# Binding a helical surface of aminopyrimidine aminohydrolase

The binder covers a surface of aminopyrimidine aminohydrolase built mostly from helices, with adjoining loops, where aliphatic and aromatic side chains lie among charged ones. It is a 64-residue minibinder with three helices. All structures and binding effects here are computed, and would need testing at the bench.

Target sequence: MRTTQRLYEAAHPIWEQCHDHPFVRGIGDGSLDLEKFRWFLLQDYLYLFDYARVFAYGVVKARDPGLMRTFSANVDAILGGEMKVHRAYMARLGITEEQVFSVQPALSNLSYTHYMLSCAAAGGPAEIIAAILSCSWSYAEIGTRLAAIPGAADHPFYGEWIRSYAGEDYQKTNDALVELMDTLAESCTEAEYQRLEEIFVNCSRYELGFWEMAWTLER

Starting binder sequence: SLEEVEAKLQAAQAKGEDLFERVLANGELRSEEGISSAVKEFIGYFDELISDEDWKEIAAAQNR

Modelled complex:
């Protein structure tokens, strides 16, 4: 069995709760309260700086030039790609850059990013990918499922969010990270695998907690 | 020589560790430009120091 198939099966019950979460369903059916989406957007923008820093750990930790360049490309994809969607939404909502940086990470956000950075500092490339993959893969799945809801991808406000994660570029980037996880874990022992699974499942729990943070307007 | 190439690799990684301590540990650099610039600086330094031929020599030594 592929390492990523084992990881997926371990996290799947948690990801089903993410798919069923009222925040995610609200994006899909267009009912999501704009105040909750605004809070999510501010928090996720701050999150993405730390997410990019986790990939930057990979640049320094890599011991071959191909892997180093792969991590660097992912730093650029976050900062120049994914964050562009967030900036577009901020512009539509009238949120200034000053307002974004006056906001503190909510406790769930802070805990999540500190966990990922701790895994990156203590581990190597395999642990780094295990930490970031649950975010990438769960969003790819959410995007695909929401896009299958009739009319959801054409919603005048939330449609862009759905299309960005269901889109070919995001899906291909995630597919490459899934393949990289299998490559990095190919020779791992069962004990090493259990560490990767622990990280992947904990980050999946943090994903669910992030949706709840946005839903409850947690600070 | 292999010794020279390994010394270059260690120098590049030491540079990365320095950038890591400045950028990755500094919470004040919550900017796209700050993170991207530090990563680009490291890659540029790495590319100037470690050539494709250097990597071939390292790979050959690791396969022994």
């Amino acid at each position: 069995m592929r390492t990523t198939q084992r990881l997926y099966e371990a996290a799947h019950p948690i990801w089903e709760q993410c798919h069923d979460h009222p925040f995610v369903r609200g994006i899909g059916d267009g009912s999501l309260d704009l105040e909750k989406f605004r809070w999510f957007l501010l928090q996720d923008y701050l999150y993405l700086f730390d997410y990019a820093r986790v990939f930057a750990y990979g640049v320094v930790k890599a011991r071959d030039p191909g892997l180093m360049r792969t991590f660097s490309a992912n730093v650029d994809a976050i900062l120049g790609g994914e964050m562009k969607v967030h900036r577009a939404y901020m512009a539509r909502l009238g949120i200034t850059e000053e307002q974004v940086f006056s906001v503190q990470p909510a406790l769930s956000n802070l805990s999540y990013t500190h966990y990922m950075l701790s895994c990156a500092a203590a581990g190597g490339p395999a642990e780094i990918i295990a930490a970031i993959l649950s975010c990438s893969w769960s969003y790819a799945e959410i995007g695909t499922r929401l896009a299958a809801i009739p009319g959801a991808a054409d919603h005048p406000f939330y449609g862009e969010w759905i299309r960005s994660y269901a889109g070919e570029d995001y899906q291909k980037t995630n597919d490459a990270l899934v393949e990289l996880m299998d490559t990095l874990a190919e020779s791992c022992t069962e004990a090493e695998y259990q560490r990767l699974e622990e990280i992947f499942v904990n980050c999946s729990r943090y994903e669910l907690g992030f949706w709840e943070m946005a839903w409850t307007l947690e600070r | 020589s292999l010794e020279e190439v390994e010394a270059k690799l260690q120098a590049a990684q030491a540079k990365g560790e320095d950038l890591f301590e400045r950028v990755l540990a500094n919470g004040e650099l919550r900017s796209e430009e700050g993170i991207s610039s530090a990563v680009k600086e490291f890659i540029g330094y790495f590319d100037e120091l470690i050539s494709d031929e250097d990597w071939k020599e390292i790979a050959a030594a690791q396969n022994r």

Each mutant is made from the current lead, initially the starting binder, and compared with it.

## The target helix bearing Tyr57 and Val60

How do F20L and L24Y together rate as a change to the binder?

Highly beneficial, the prediction says. In binder helix 1, Phe20 rests against target Tyr57, whereas Leu20 also reaches Ala56 and Val60. The binder's Leu24 lies against target Arg53 and Tyr57, but Tyr24 finds no lasting partner in this mutant. Binder Arg30 trades its salt bridge to target Asp50 for contact with Leu46 and hydrogen bonds to the backbone of Phe101 and Val103.

Leucine may fit the hydrophobic patch better than a flat ring, although neither substitution is tested alone. Both are carried forward.

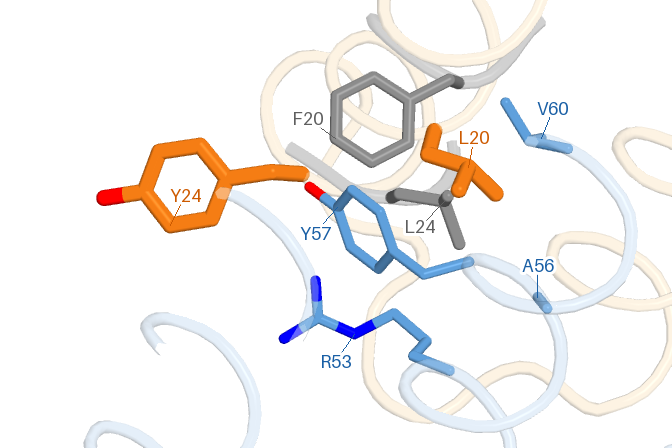
F20L and L24Y near target Arg53, Ala56, Tyr57 and Val60, with old side chains in gray, new ones in orange and target residues in blue. Here and below, any dashes link polar atoms that lie close in one sampled model; some don't hold up in repeat predictions, and the text doesn't count them.

Is the F42I mutant a stronger binder than the current lead?

Yes, it is predicted to be stronger. Phe42, in binder helix 2, touches target Val59, Val60 and Met68, and Ile42 keeps only Val60. Elsewhere, binder Gln13 meets Val60, and binder Glu32 gains a hydrogen bond to target Tyr45 and contact with Met83, while binder Arg30 loses its new contacts. The smaller side chain may let the helices settle more favorably on the target. This mutant becomes the current lead.

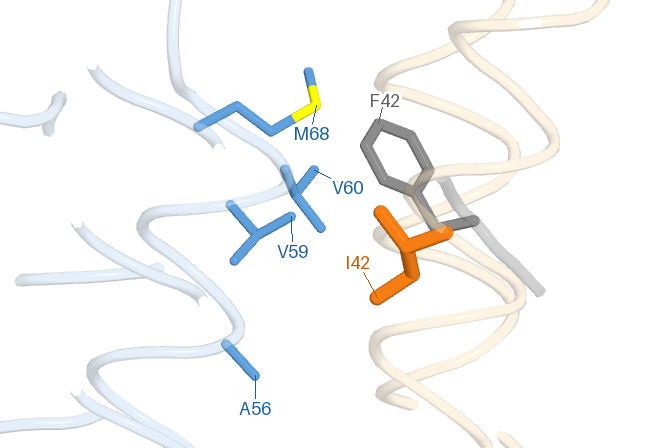
F42I beside target Ala56, Val59, Val60 and Met68.

Consider G16I. Does it raise, lower or preserve binding?

It lowers predicted binding sharply. Gly16, in binder helix 1, just grazes target Val60, and with isoleucine there the binder can no longer be placed reliably. Glycine has no side chain, so a likely explanation is that this spot has little room for one. The lead keeps Gly16.

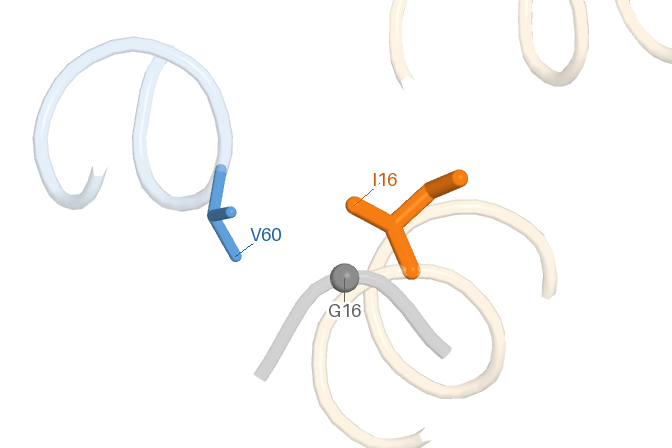
G16I beside target Val60.

## The target's Arg63 loop and Phe49 patch

Does I58L help or hurt?

Neither, as modelled. At this position in binder helix 3, both isomers only brush target Arg63, so moving the branch point probably matters little. Binder Glu32 loses contact with target Met83 at no evident cost. The substitution is not kept.

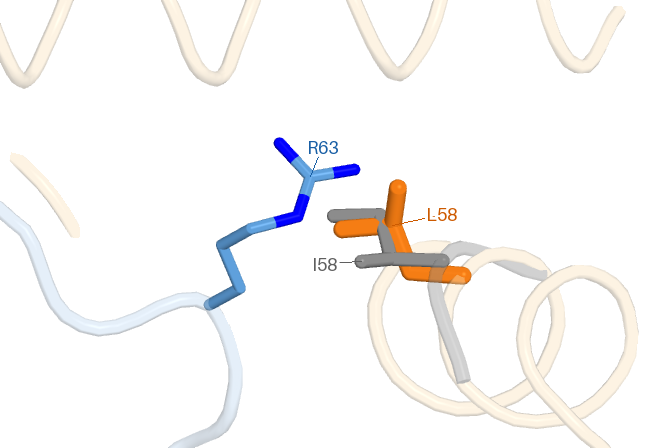
I58L beside target Arg63.

Would the R30F mutant bind more weakly than the current lead, or more strongly?

Probably neither, as the two are computed to be roughly equal. Arg30, in a binder loop, skims target Leu46, Phe49, Phe101 and Pro105. Phe30 settles against Phe49, but binder Glu32 loses its hold on target Tyr45 and Met83. Gain and loss may cancel, and Arg30 stays.

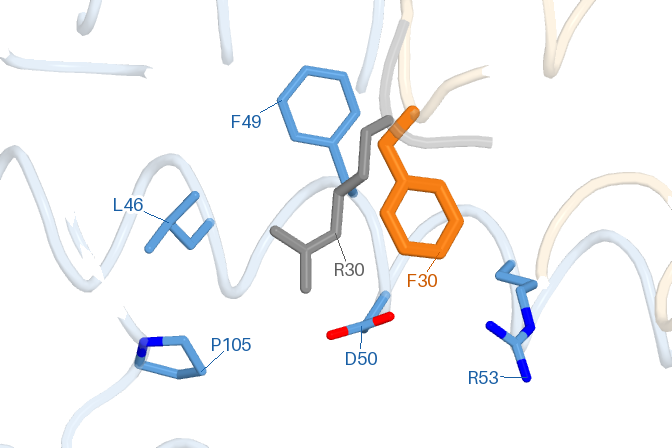
R30F among target Leu46, Phe49, Asp50, Arg53 and Pro105.

How does the pairing of E41R and A59V rate?

Beneficial, according to the prediction. Position 41 in binder helix 2 has no stable contact with the target as either glutamate or arginine. In helix 3, Val59 reaches target Asp64, which Ala59 does not. Binder Gln62 gains hydrogen bonds to the side chain and backbone of target Arg63. Binder Glu32 also meets target Phe49, while binder Val39 leaves target Ser72.

Valine may help seat helix 3 on the target loop, but the charge reversal could contribute too. Both substitutions enter the lead.

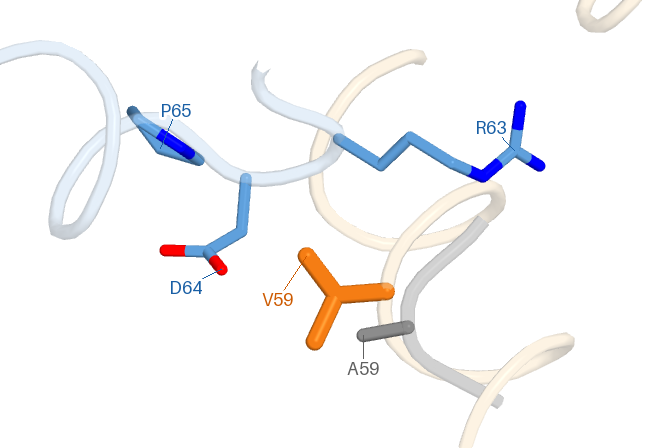
A59V beside target Arg63, Asp64 and Pro65.

Does the mutant with E6D and L20V bind more strongly than the current lead?

No, it is expected to be weaker. Both sites are in binder helix 1. Asp6 preserves the salt bridge that Glu6 makes with target Arg63, but Val20 keeps only target Tyr57, giving up Ala56 and Val60. Binder Ile42 gains target Val59, while binder Glu17 loses its salt bridge to target Lys61, binder Leu29 leaves target Arg53, and binder Gln62 loses its hydrogen bond to the Arg63 side chain.

Valine may be too short to cover the patch, though a cost from Asp6 cannot be excluded. Neither is kept.

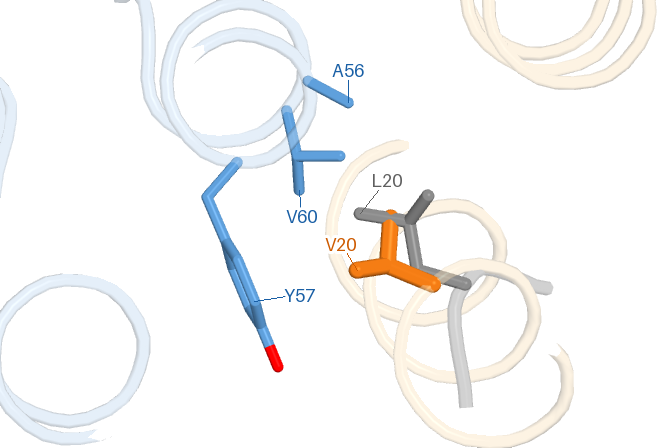
L20V beside target Ala56, Tyr57 and Val60.

Consider I50L. Is binding raised, lowered or preserved?

It is predicted to be preserved. Neither isoleucine nor leucine at this binder loop position engages the target consistently, and the two are alike in size and hydrophobicity. The lead retains Ile50.

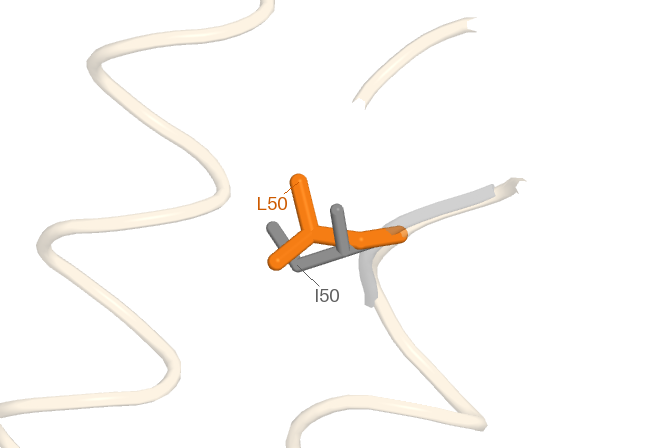
I50L, with no target residue near enough to be drawn.

Do R30W and I35F together help or hurt?

Neither, by the computed estimate. In the binder loop, Trp30 keeps the contact that Arg30 has with target Phe101 and adds Phe49. In helix 2, Phe35 keeps those of Ile35 with target Phe49, Ala52 and Leu79, and adds Arg53 and Val75.

Elsewhere, binder Glu17 exchanges its salt bridge with target Lys61 for contact with Tyr57, and binder Ile43 meets target Val59. Binder Leu20 slips off target Val60, and binder Glu32 loses its hydrogen bond to target Tyr45. The rings seem to cover more surface at the expense of fit elsewhere. The lead is unchanged.

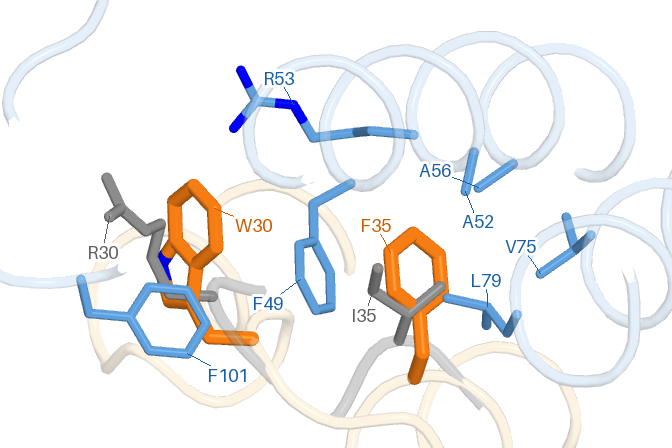
I35F and R30W among target Phe49, Ala52, Arg53, Val75, Leu79 and Phe101.

Would a mutant with L9G and R30E be weaker than the current lead, or stronger?

Much weaker, the model suggests. Leu9, in binder helix 1, leans on target Arg63, a contact that Gly9 cannot make. Binder Arg30 rests on target Phe101, whereas Glu30 only grazes it and Phe49. Binder Glu32 loses target Tyr45, Phe49 and Met83, although binder Val39 gains target Ala56.

Glycine may loosen the helix, and a carboxylate may suit the aromatic patch poorly, but these effects cannot be separated here. Both substitutions are dropped.

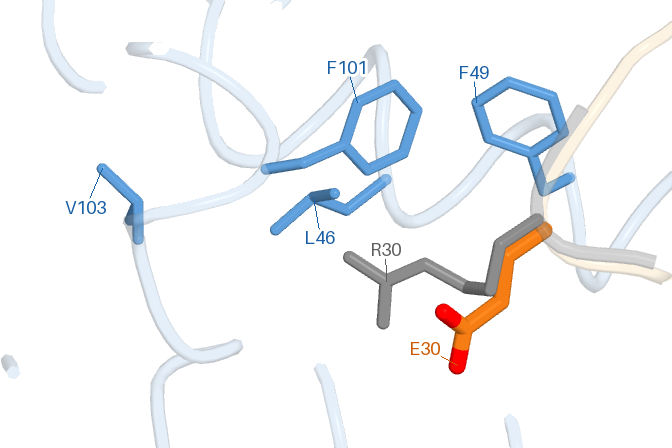
R30E beside target Leu46, Phe49, Phe101 and Val103.

## The margins of binder helices 1 and 3

How does V5A rate as a modification?

Most likely neutral for predicted binding. Near the start of binder helix 1, neither Val5 nor Ala5 stays in touch with the target, so trimming this side chain removes nothing from the interface. Val5 remains.

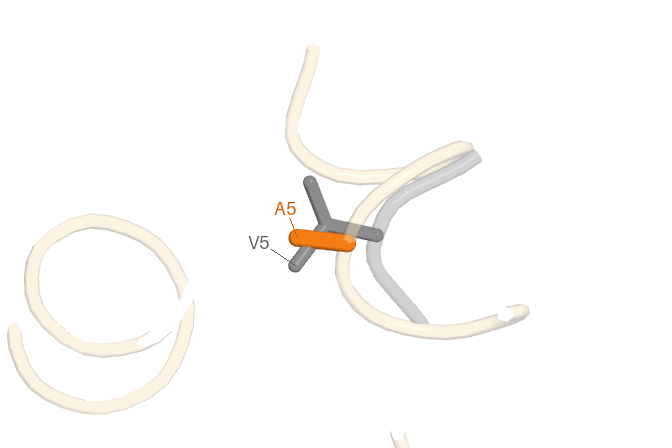
V5A, with no target residue within drawing range.

Is the V23L mutant a stronger binder than the current lead?

Yes, its computed binding is stronger. Neither Val23 nor Leu23, in binder helix 1, holds a contact with the target, and binder Leu20 even loses target Val60. The contacts do not explain the improvement. Leu23 is carried forward.

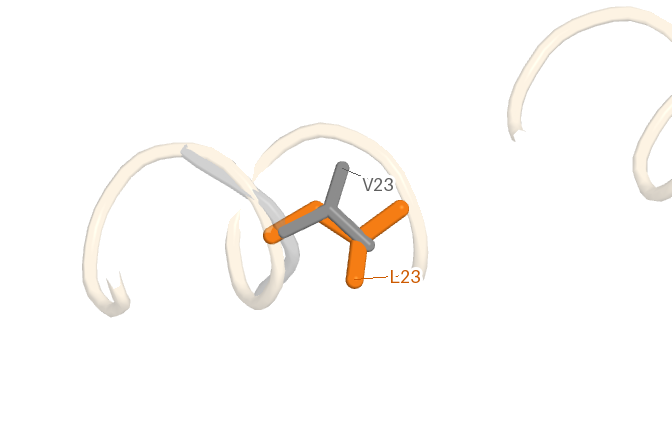
V23L, with no target residue close enough to show.

Consider Q62S. Does it raise, lower or preserve binding?

It preserves modelled binding. Gln62, in binder helix 3, lies against target Arg63 and hydrogen-bonds to its side chain and backbone. The shorter Ser62 keeps only the side-chain bond, while binder Ile58 now leans on Arg63, perhaps making up the difference. The lead keeps Gln62.

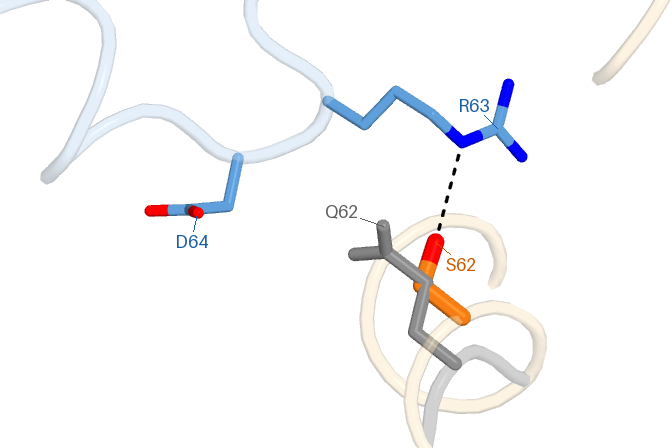
Q62S beside target Arg63 and Asp64.

## Along binder helix 2

Does I43R help or hurt?

It is predicted to do neither. Binder Ile43 makes only glancing contact with target Val59, Met68 and Ser72. Arg43 lies against Ser72 and hydrogen-bonds to it, but the cost of ordering and partly desolvating a long, charged side chain may offset that gain. It is not adopted.

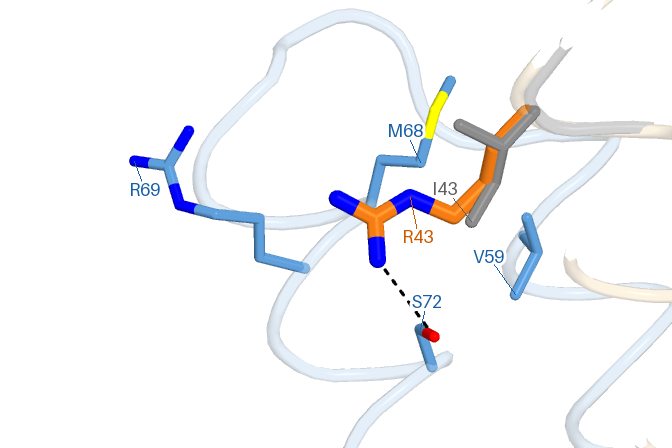
I43R among target Val59, Met68, Arg69 and Ser72.

Would R30L with E32I make binding weaker or stronger?

Probably neither, since predicted binding is about equal. In the binder loop, Leu30 rests on target Phe49, which Arg30 only skims. Binder Ile32 keeps the contacts of Glu32 with target Leu79 and Met83, but gives up Phe49, the hydrogen bond to Tyr45 and the salt bridge with Arg87. Hydrophobic contact may compensate for the lost polar bonds. The lead stays as it is.

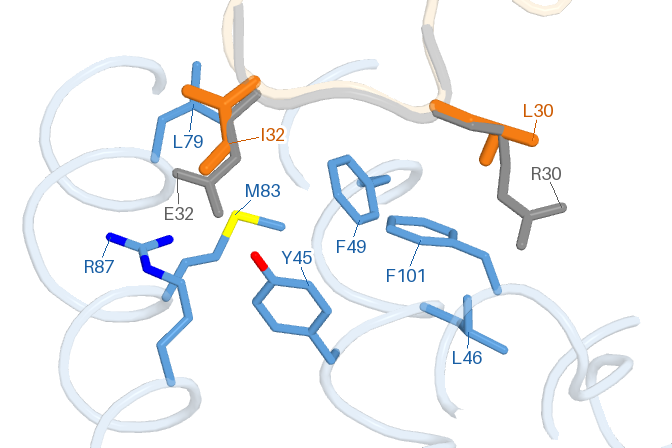
E32I and R30L among target Tyr45, Phe49, Leu79, Met83 and Arg87.

## The target from Val59 to Met68

How does G16K rate as a change to the binder?

Very harmful, by prediction. Gly16 in binder helix 1 lightly touches target Val60, and the lysine mutant yields no dependable bound arrangement. A flexible, charged side chain fares as poorly as isoleucine, which points to bulk as the likely problem. Gly16 is retained.

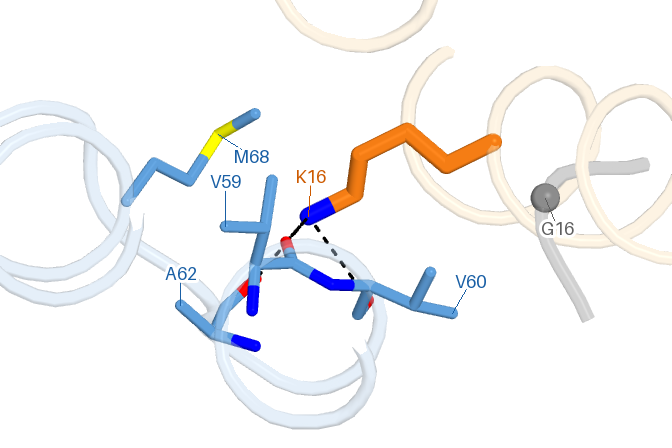
G16K beside target Val59, Val60, Ala62 and Met68.

Is the W55M mutant a stronger binder than the current lead?

No, it is computed to be weaker. Trp55, in binder helix 3, spreads across target Arg63, Asp64, Pro65 and Met68, whereas Met55 holds only Pro65. Binder Ile42 gains target Val59, and binder Glu32 loses target Phe49. A slender methionine apparently cannot cover the loop as the broad indole ring does. Trp55 stays.

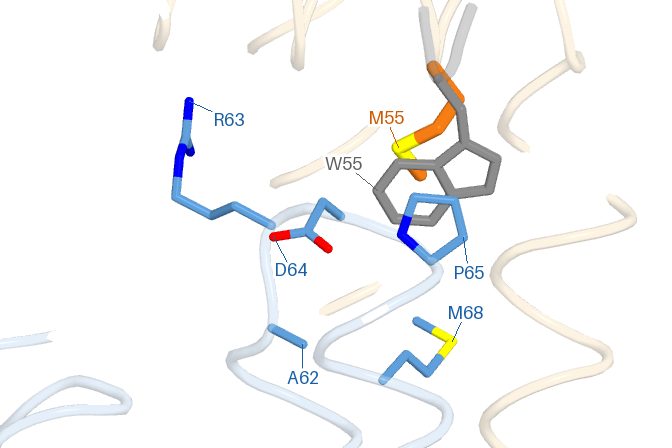
W55M beside target Ala62, Arg63, Asp64, Pro65 and Met68.

## The whole interface

The best design overall is the lead established by V23L. It carries F20L, V23L, L24Y, E41R, F42I and A59V, and is predicted to bind far better than the starting binder, with a confidently modelled interface.

Final binder sequence: SLEEVEAKLQAAQAKGEDLLERLYANGELRSEEGISSAVKRIIGYFDELISDEDWKEIVAAQNR

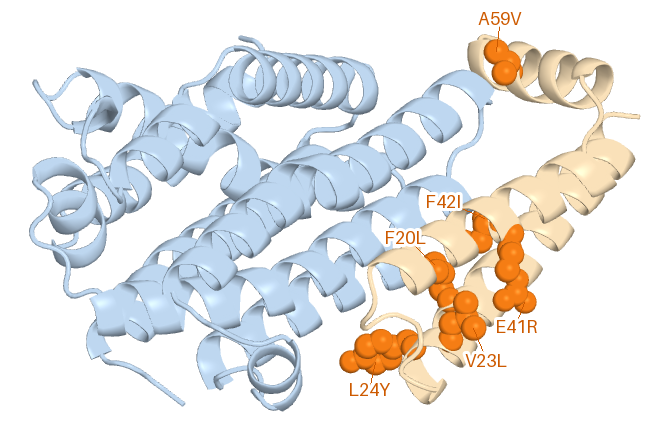
The final complex, with the target in pale blue, the binder in pale orange and side chains that differ from the start as orange spheres.

Over target Ala56, Tyr57 and Val60, the predictions favor medium-sized aliphatic side chains on the binder: isoleucine at 42 and, judging from paired substitutions, leucine at 20. Binder Gln13 and Phe46 also meet Val60, while binder Tyr24 and Leu29 rest on target Arg53 in the final model. Leucine is favored at binder position 23 without any lasting target contact.

At the target's Arg63 loop, they favor a broad aromatic ring at binder position 55, accompanied by Glu6, Leu9, Val59 and a hydrogen-bonding residue at 62. Around target Phe49 and Leu79, binder Glu32 and Ile35 carry the interface, and the hydrophobic alternatives tried at 30, 32 and 35 are tolerated without predicted gain.

The predictions argue against bulky replacements for binder Gly16, against methionine at 55, and against the pairs L9G with R30E and E6D with L20V. Added contacts alone do not ensure better predicted binding to this surface.